# Mutations in a nanobody directed at 3-hydroxyacyl-ACP dehydratase

The target was 3-hydroxyacyl-ACP dehydratase from a Cyclobacteriaceae bacterium, an enzyme of fatty acid synthesis.

Target sequence: MTAIENLIPQRAPMIMIDDLVVASADKAVTKYRVKKNNVFLTDNGYFNESGLVENIAQTAAAQAGYMAHVNGISPAVGFIAAINALEVYDLPCVNSTVETTVTVTNRVFDVVIIEGTVEQNEKLLCRCKMKIFIKPG

Starting nanobody (VHH): QVQLQESGGGLVQAGGSLRLSCAASGNIFLIQWIGWYRQAPGKEREFVAAINNLGITVYADSVKGRFTISRDNAKNTVYLQMNSLKPEDTAVYYCASDDHDYWGQGTQVTVSS

The predicted pose of the binder on its target:
């Protein structure tokens, strides 16, 4: 079992992150190499907007899973409640690697508000804000 | 707790259509993605389609353009409209959550040549 499968609840084919490379209470960074069998690939081999959104959401999930692990508690399950200010400037192609940064900007009860960015080779591909609902474990 | 129940399977001739239903006893908004999977005898279970709580859809290549996944929030139900059916679509169809914690019991779809 990979380390990422210990941090997020999603299983194949819905896994959209490879490695959690930075994690703290308010920030997380992941890396992902776009797989050729990814369910969010366009016909011409690009990782689409829905895939980028899922990649950002799973980065937030991995942060929460990591923090639960280091605190010795059970990981909570989260899901996207809303997506705001989504801007997509470019799409990454198959077999390329992206780096996704999530910053937690607010926590209100069971809702976590994050800002997410996806970058490749110092180029911003995508940014958005998300409200993530955390189901009590 | 969420319970999932498939229905709508049956026998149909190639080129025909069927509509599968996945009825939930709990609130399906508490599940990020609900997907359809299928398993033919002697084969591994394979992904077919999924829809999330915001209505975003994704399809396996083998069914794109032929199958449509949708949801009806009032009925707490996810649907799979299967058109232009082929014998290779013959399988037991299951609906499931993306964490694989909740599965239905399956519904048989048989496409005759």
């Amino acid at each position: 079992m990979t380390a990422i499968e210990n941090l997020i609840p999603q299983r194949a084919p819905m896994i959209m992150i490879d490695d959690l490379v930075v994690a703290s209470a308010d920030k997380a960074v992941t890396k992902y190499r776009v797989k050729k069998n990814n369910v969010f690939l366009t016909d011409n081999g690009y990782f689409n907007e829905s895939g980028l959104v899922e990649n950002i959401a799973q980065t937030a999930a991995a942060q929460a899973g990591y923090m639960a692990h280091v605190n010795g508690i059970s990981p909570a399950v989260g899901f996207i409640a809303a997506i705001n200010a989504l801007e997509v400037y470019d799409l990454p192609c198959v077999n390329s690697t992206v780096e996704t940064t999530v910053t937690v900007t607010n926590r209100v009860f069971d809702v976590v508000i994050i800002e997410g960015t996806v970058e490749q080779n110092e180029k911003l591909l995508c940014r958005c804000k998300m409200k993530i609902f955390i189901k009590p474990g | 707790q969420v319970q999932l129940q498939e229905s709508g399977g049956g026998l149909v001739q190639a080129g025909g259509s069927l509509r599968l239903s996945c009825a939930a006893s709990g609130n399906i908004f508490l599940i990020q993605w609900i997907g359809w999977y299928r398993q033919a005898p002697g084969k591994e279970r394979e992904f077919v389609a999924a829809i999330n709580n915001l209505g975003i859809t994704v399809y396996a290549d083998s069914v794109k353009g032929r199958f449509t996944i949708s949801r009806d929030n009032a009925k707490n139900t996810v649907y799979l409209q299967m058109n232009s059916l082929k014998p290779e679509d013959t399988a037991v169809y299951y609906c499931a959550s993306d964490d694989h914690d909740y599965w239905g019991q399956g519904t048989q779809v048989t496409v005759s040549s």

Residues were numbered sequentially along each chain, without an antibody numbering scheme. The site on the target comprised a loop from Ile8 to Met14, a second loop bearing Val39 and Phe40, a helix bearing Glu54, strand residues from Val77 to Ile83, and the C-terminus. Nothing was measured experimentally: all structures and binding effects were computed. Each mutant was built from, and compared with, the best design so far, termed the incumbent.

## 1. Asp98 and His100

The first mutant carried phenylalanine in place of Asp98 and tyrosine in place of His100, both in CDR3. Asp98 had shared a backbone hydrogen bond with target Arg11, and His100 had rested against that arginine. Relative to the starting design, the pair was predicted to bind far better, and this mutant became the incumbent.

Phe98 kept the backbone bond and added contact with target Pro13 and Met14, a nonpolar patch that plausibly suited a ring better than a carboxylate. Tyr100 lay against target Pro9 and bonded to it backbone to backbone. Elsewhere, binder Phe29 reached target Lys135, binder Asp99 hydrogen-bonded to target Gln10 and binder Asp101 met target Arg11, while binder Leu30 left target Phe79. Neither mutation could be credited alone.

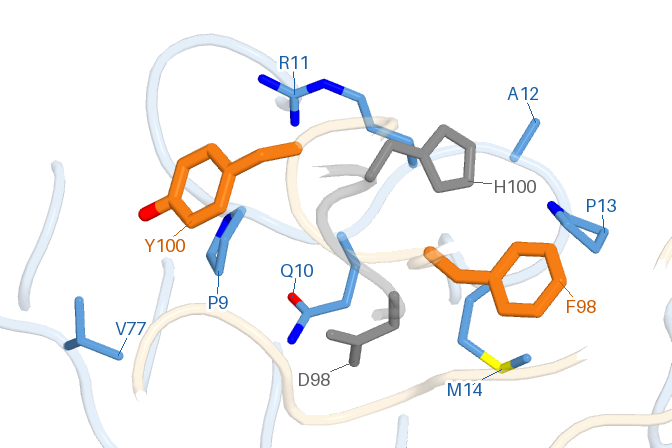
Phenylalanine in place of Asp98 and tyrosine in place of His100 near target Pro9 to Met14, with old side chains gray, new ones orange and target residues blue. Here and below, any dashes link polar atoms that lie close in one sampled model; only those that persist from model to model count as bonds in the text.

## 2. Asp99

Glutamate was introduced in place of CDR3 Asp99, which had touched target Pro9 and hydrogen-bonded to Gln10. In comparison to the incumbent, this mutant showed essentially no change in predicted affinity and was not retained.

Glu99 preserved both interactions and also lay along target Gln10. One extra methylene on the same charged group apparently offered little.

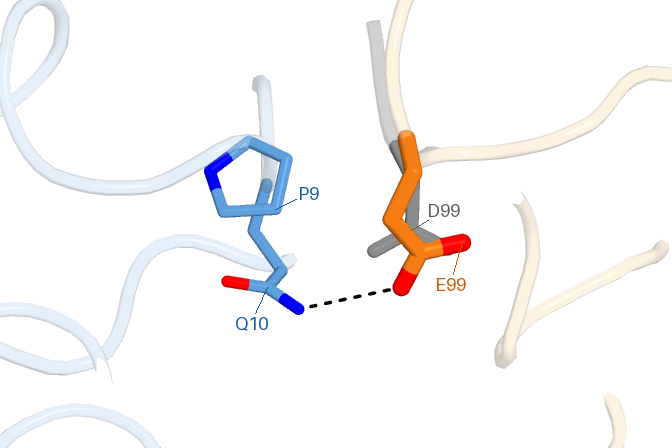
Glutamate in place of Asp99, with target Pro9 and Gln10.

## 3. Val58 and Tyr100

This mutant combined leucine in place of CDR2 Val58 with glutamate in place of Tyr100. The valine had sat against target Val39 and Phe40, and the tyrosine against target Pro9. When binding was modelled, the result was a large loss relative to the incumbent, which stayed in place.

The complex could not be modelled reliably, so new contacts were unknown. Leucine may have crowded its patch, or glutamate may have been a poor substitute for a ring beside proline.

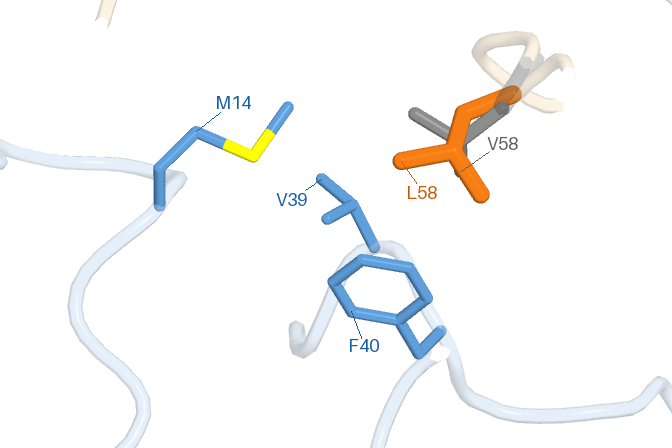
Leucine in place of Val58, with target Met14, Val39 and Phe40.

## 4. Asp99

Tyrosine was next tested in place of Asp99, the neighbor of target Pro9 and Gln10. For this mutant, the computed association with the target was favored over that of the incumbent, and the mutation was carried forward.

Tyr99 kept the hydrogen bond to target Gln10, made contact with Pro9, Gln10 and Val77, and hydrogen-bonded to the Gly78 backbone. Binder Tyr100 also gained contact with target Arg11. A long aromatic side chain with a polar tip seemed able to bridge loop and strand, which neither acidic residue had done.

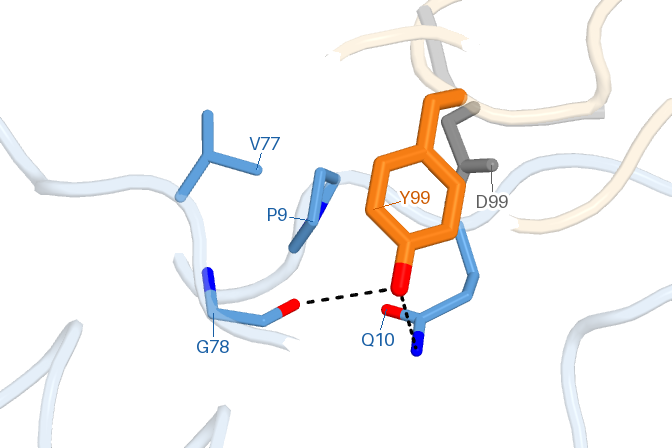
Tyrosine in place of Asp99, with target Pro9, Gln10, Val77 and Gly78.

## 5. Phe29 and Tyr100

The mutations were tyrosine in place of CDR1 Phe29 and alanine in place of Tyr100. Phe29 had touched target Phe79 and Lys135, while Tyr100 had covered target Pro9 and Arg11. Predicted binding deteriorated, and both were discarded.

Tyr29 had the same partners as phenylalanine. Ala100 kept the backbone bond to target Pro9 but lost the side-chain contacts, and binder Tyr99 lost its hydrogen bond to target Gln10. Removal of the ring was the likelier cause, although it was not isolated.

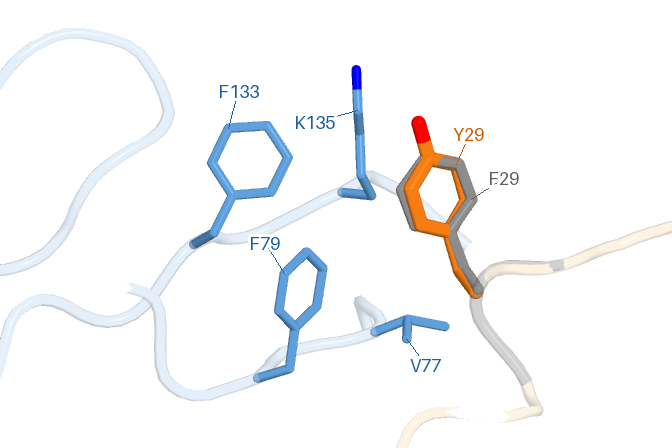
Tyrosine in place of Phe29, with target Val77, Phe79, Phe133 and Lys135.

## 6. Tyr100 and Asp101

Glutamate in place of Tyr100 was paired with asparagine in place of Asp101, also in CDR3. Both original residues had touched target Arg11, and the tyrosine also Pro9. Relative to the incumbent, this mutant was expected to bind worse and was set aside.

Asn101 still met the arginine, whereas Glu100 kept only the backbone bond to target Pro9. Glutamate formed no salt bridge with the nearby arginine, so nothing evident compensated for the missing ring.

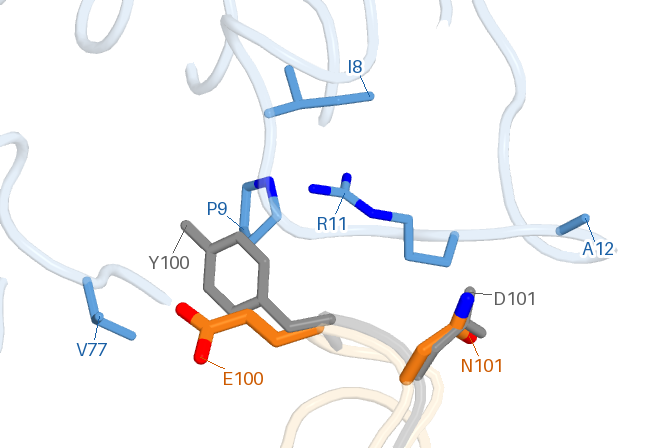
Glutamate in place of Tyr100 and asparagine in place of Asp101, with target Pro9, Arg11 and Ala12.

## 7. Phe98 and Tyr99

Here the binder carried leucine in place of Phe98 and asparagine in place of Tyr99. Phe98 had covered target Pro13 and Met14, and Tyr99 had spanned from target Pro9 and Gln10 to Val77 and Gly78. In comparison to the incumbent, the mutant showed a large loss of predicted affinity and was rejected.

No dependable binding geometry emerged. The smaller side chains may have left both surfaces poorly covered, but their separate effects were unresolved.

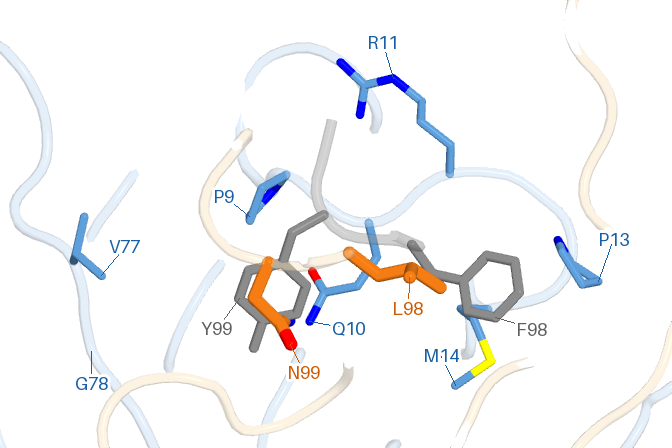
Leucine in place of Phe98 and asparagine in place of Tyr99, with target Pro9, Gln10, Pro13, Met14 and Val77.

## 8. Phe29 and Tyr100

Leucine in place of Phe29 accompanied histidine in place of Tyr100. The original rings had contacted target Phe79 and Lys135, and target Pro9 and Arg11, respectively. Modelling of binding returned a large loss relative to the incumbent, and neither mutation was kept.

Leu29 only grazed target Phe79, although binder Leu30 picked up Phe79 and Lys135. His100 held target Pro9 but not Arg11, and binder Tyr99 lost its bond to target Gln10. A weakened CDR3 contact probably contributed, with the share due to leucine unknown.

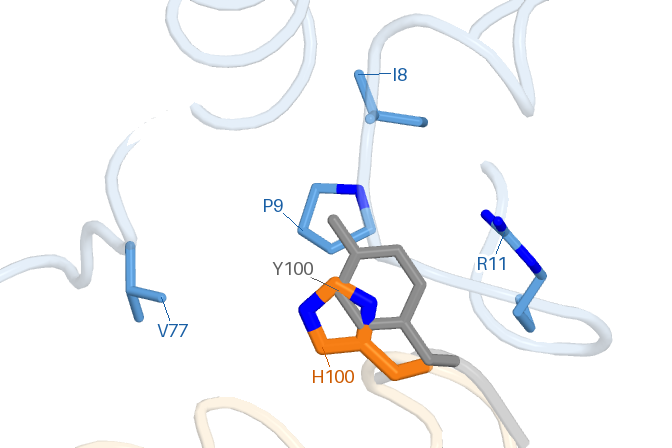
Histidine in place of Tyr100, with target Ile8, Pro9, Arg11 and Val77.

## 9. Tyr100

Isoleucine was the sole mutation, in place of Tyr100, which had touched target Pro9 and Arg11 and shared a backbone bond with the proline. The predicted association was strongly disfavored relative to the incumbent, which remained unchanged.

Ile100 made only marginal contact with either residue, and the backbone bond was absent. Hydrophobicity alone appeared insufficient, and branching close to the backbone may have disturbed the pairing of the two loops.

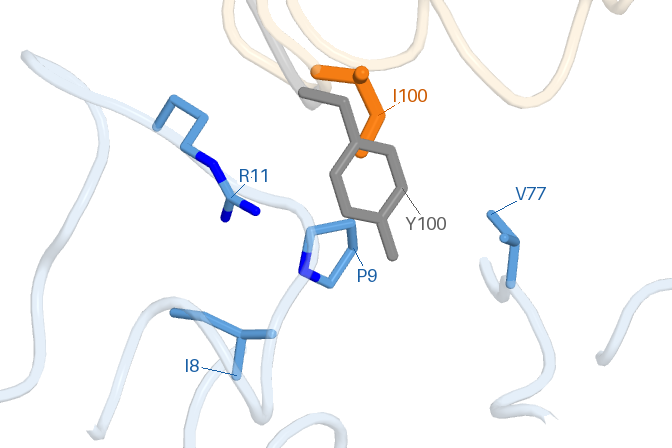
Isoleucine in place of Tyr100, with target Ile8, Pro9, Arg11 and Val77.

## 10. Gln32 and Phe98

This mutant had proline in place of CDR1 Gln32 and glutamate in place of Phe98. Gln32 had leaned on target Phe79, and Phe98 on target Pro13 and Met14. Computed binding deteriorated sharply, and the mutant was dropped.

Its placement on the target was too uncertain to assign contacts. Proline could have distorted CDR1, and glutamate would have returned a charge to a position facing nonpolar residues.

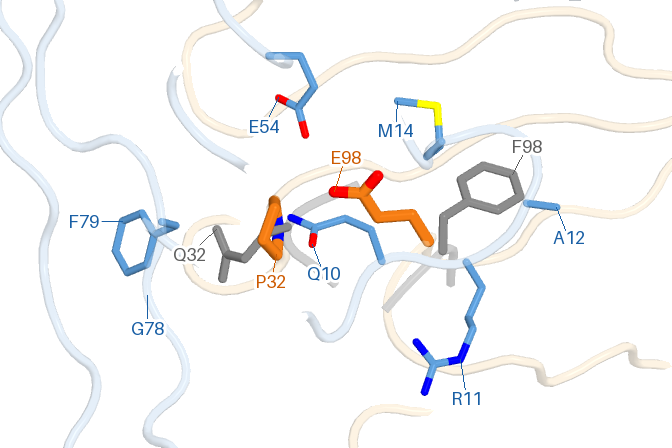
Glutamate in place of Phe98 and proline in place of Gln32, with target Arg11, Met14, Glu54 and Phe79.

## 11. Tyr100 and Asp101

Phenylalanine in place of Tyr100 was combined with valine in place of Asp101. Both original side chains had adjoined target Arg11, with the tyrosine also on Pro9. Relative to the incumbent, the pair was predicted to bind far worse and was not adopted.

Phe100 kept its interactions with target Pro9 but exchanged Arg11 for Val77, while Val101 still touched Arg11. Binder Tyr99 lost its bond to target Gln10. In the framework, Tyr37 gained a hydrogen bond to the target Ala12 backbone and Phe47 reached target Met14. These mixed changes did not explain the size of the loss, to which either the missing hydroxyl or the valine may have contributed.

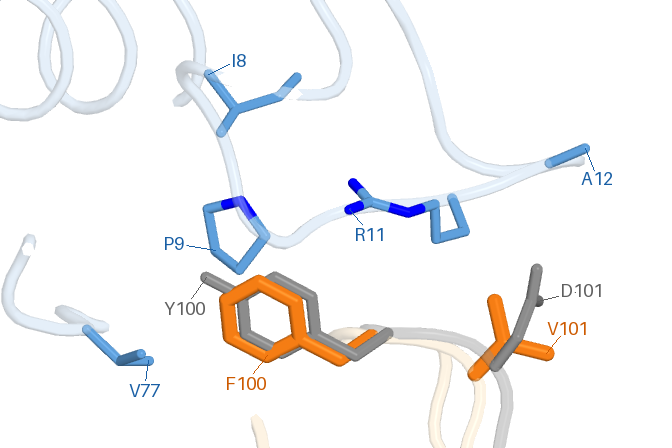
Phenylalanine in place of Tyr100 and valine in place of Asp101, with target Pro9, Arg11, Ala12 and Val77.

## 12. Phe98

Isoleucine was tested alone in place of Phe98, which had bonded to the target Arg11 backbone and rested on Pro13 and Met14. In comparison to the incumbent, this mutant showed a large drop in computed affinity and was discarded.

No trustworthy model of the complex was obtained. Together with the leucine-containing mutant, this suggested that the patch suited a flat aromatic ring better than a branched aliphatic group.

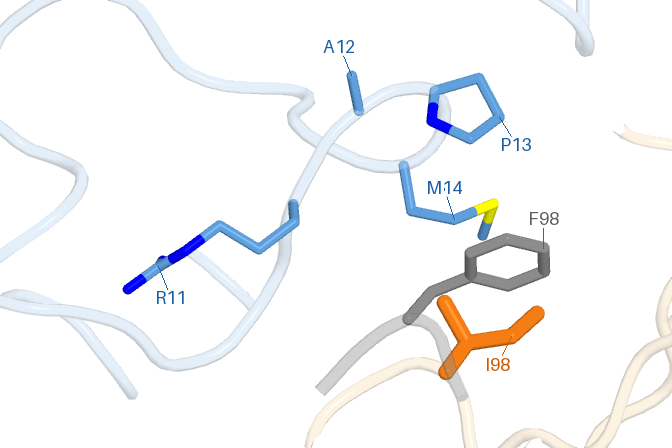
Isoleucine in place of Phe98, with target Arg11, Ala12, Pro13 and Met14.

## 13. Leu54 and Asp101

The binder received isoleucine in place of CDR2 Leu54 and glycine in place of Asp101. Leu54 had lain against target Ile80 and Ile83, and Asp101 against target Arg11. When binding was modelled, the result was a gain over the incumbent, and both mutations were carried forward.

Ile54 touched the same two isoleucines, while Gly101 scarcely reached the arginine. The contacts did not account for the gain. A closer hydrophobic fit or greater backbone freedom in CDR3 was possible, but neither mutation was tested alone.

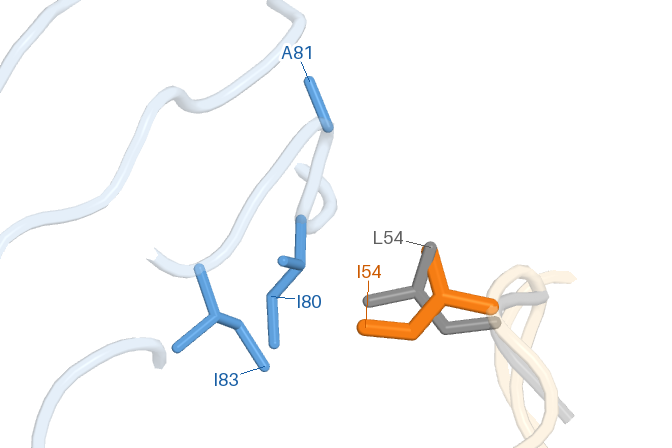
Isoleucine in place of Leu54, with target Ile80, Ala81 and Ile83.

## 14. Phe29

Glutamine was introduced in place of Phe29, which now touched target Phe79, Lys135 and Pro136. The predicted association was about on par with that of the incumbent, so phenylalanine stayed.

Gln29 kept contact with target Lys135 and hydrogen-bonded to the Pro136 backbone, but left Phe79. The polar bond may have offset the lost aromatic contact.

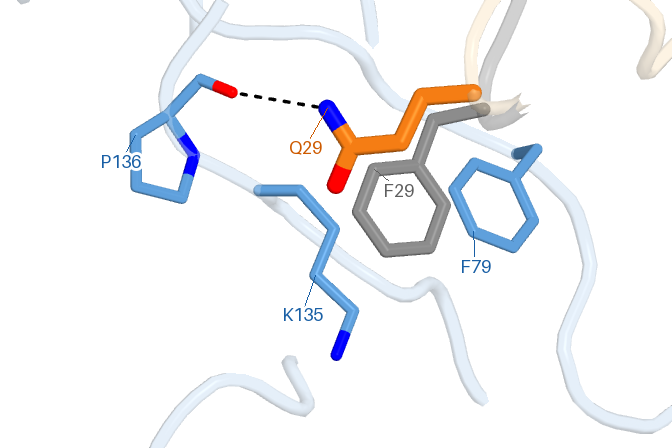
Glutamine in place of Phe29, with target Phe79, Lys135 and Pro136.

## 15. Phe29 and Tyr100

Serine in place of Phe29 was paired with glycine in place of Tyr100. These removed the rings that had met target Phe79, Lys135 and Pro136, and target Pro9 and Arg11, respectively. Modelled binding deteriorated greatly, and the incumbent was retained.

Ser29 merely brushed its target neighbors, and Gly100 kept only the backbone bond to target Pro9. Both residues were probably too small to cover the vacated surfaces.

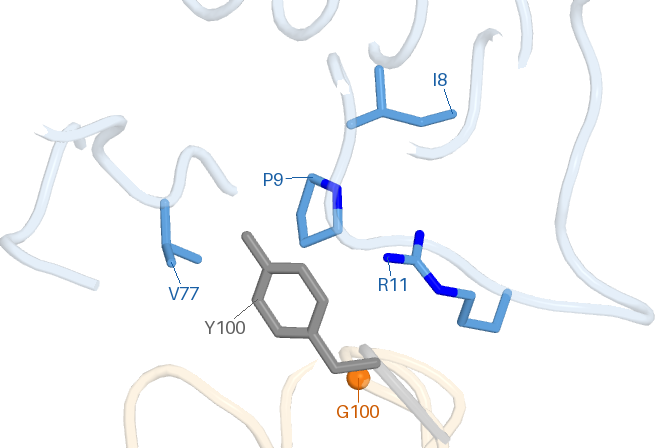
Glycine in place of Tyr100, with target Ile8, Pro9, Arg11 and Val77.

## Best design and preferences of the target

Mutant 13 was the best overall. It differed from the start by Ile54, Phe98, Tyr99, Tyr100 and Gly101, had a confidently modelled interface, and was predicted to bind far better than the starting nanobody.

Final sequence: QVQLQESGGGLVQAGGSLRLSCAASGNIFLIQWIGWYRQAPGKEREFVAAINNIGITVYADSVKGRFTISRDNAKNTVYLQMNSLKPEDTAVYYCASFYYGYWGQGTQVTVSS

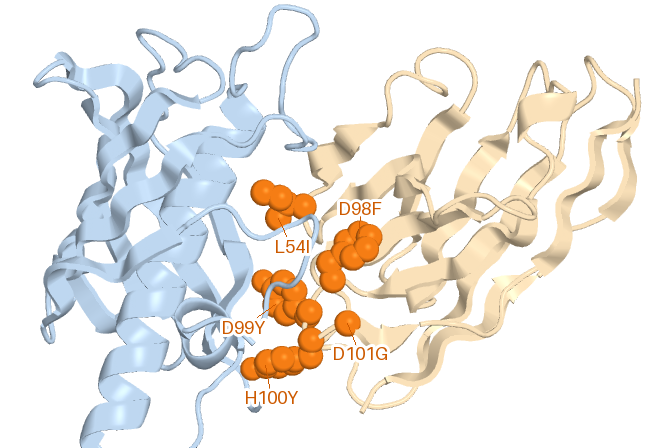
The whole final complex, with the target pale blue, the binder pale orange and side chains that differ from the start as orange spheres.

The predictions favored three consecutive aromatic residues in CDR3, laid along the target loop from Pro9 to Met14 and supported by backbone hydrogen bonds. Binder position 98 favored phenylalanine over target Pro13 and Met14. Position 99 favored tyrosine, which linked target Gln10 to Val77 and Gly78. Position 100 favored tyrosine against target Pro9 and Arg11: every mutant that replaced it fared worse, although only isoleucine was tested alone.

Outside these positions, the preferred model placed binder Ile54 on target Ile80 and Ile83, and binder Phe47 and Val58 on target Val39. Binder Trp33 covered target Met14 and Phe40 and hydrogen-bonded to Glu54, while binder Asn53 bonded to the target Ile80 backbone. Of these binder residues, Trp33, Phe47 and Asn53 were never varied. Position 29 accepted phenylalanine or glutamine beside target Lys135, and position 101 did not appear to need a charge. Binder Asp61 remained near target Asp43, a possible repulsion that went untested.

The predictions argued against branched aliphatic residues at binder positions 98 and 100 and, less directly, against small or acidic side chains in place of those rings.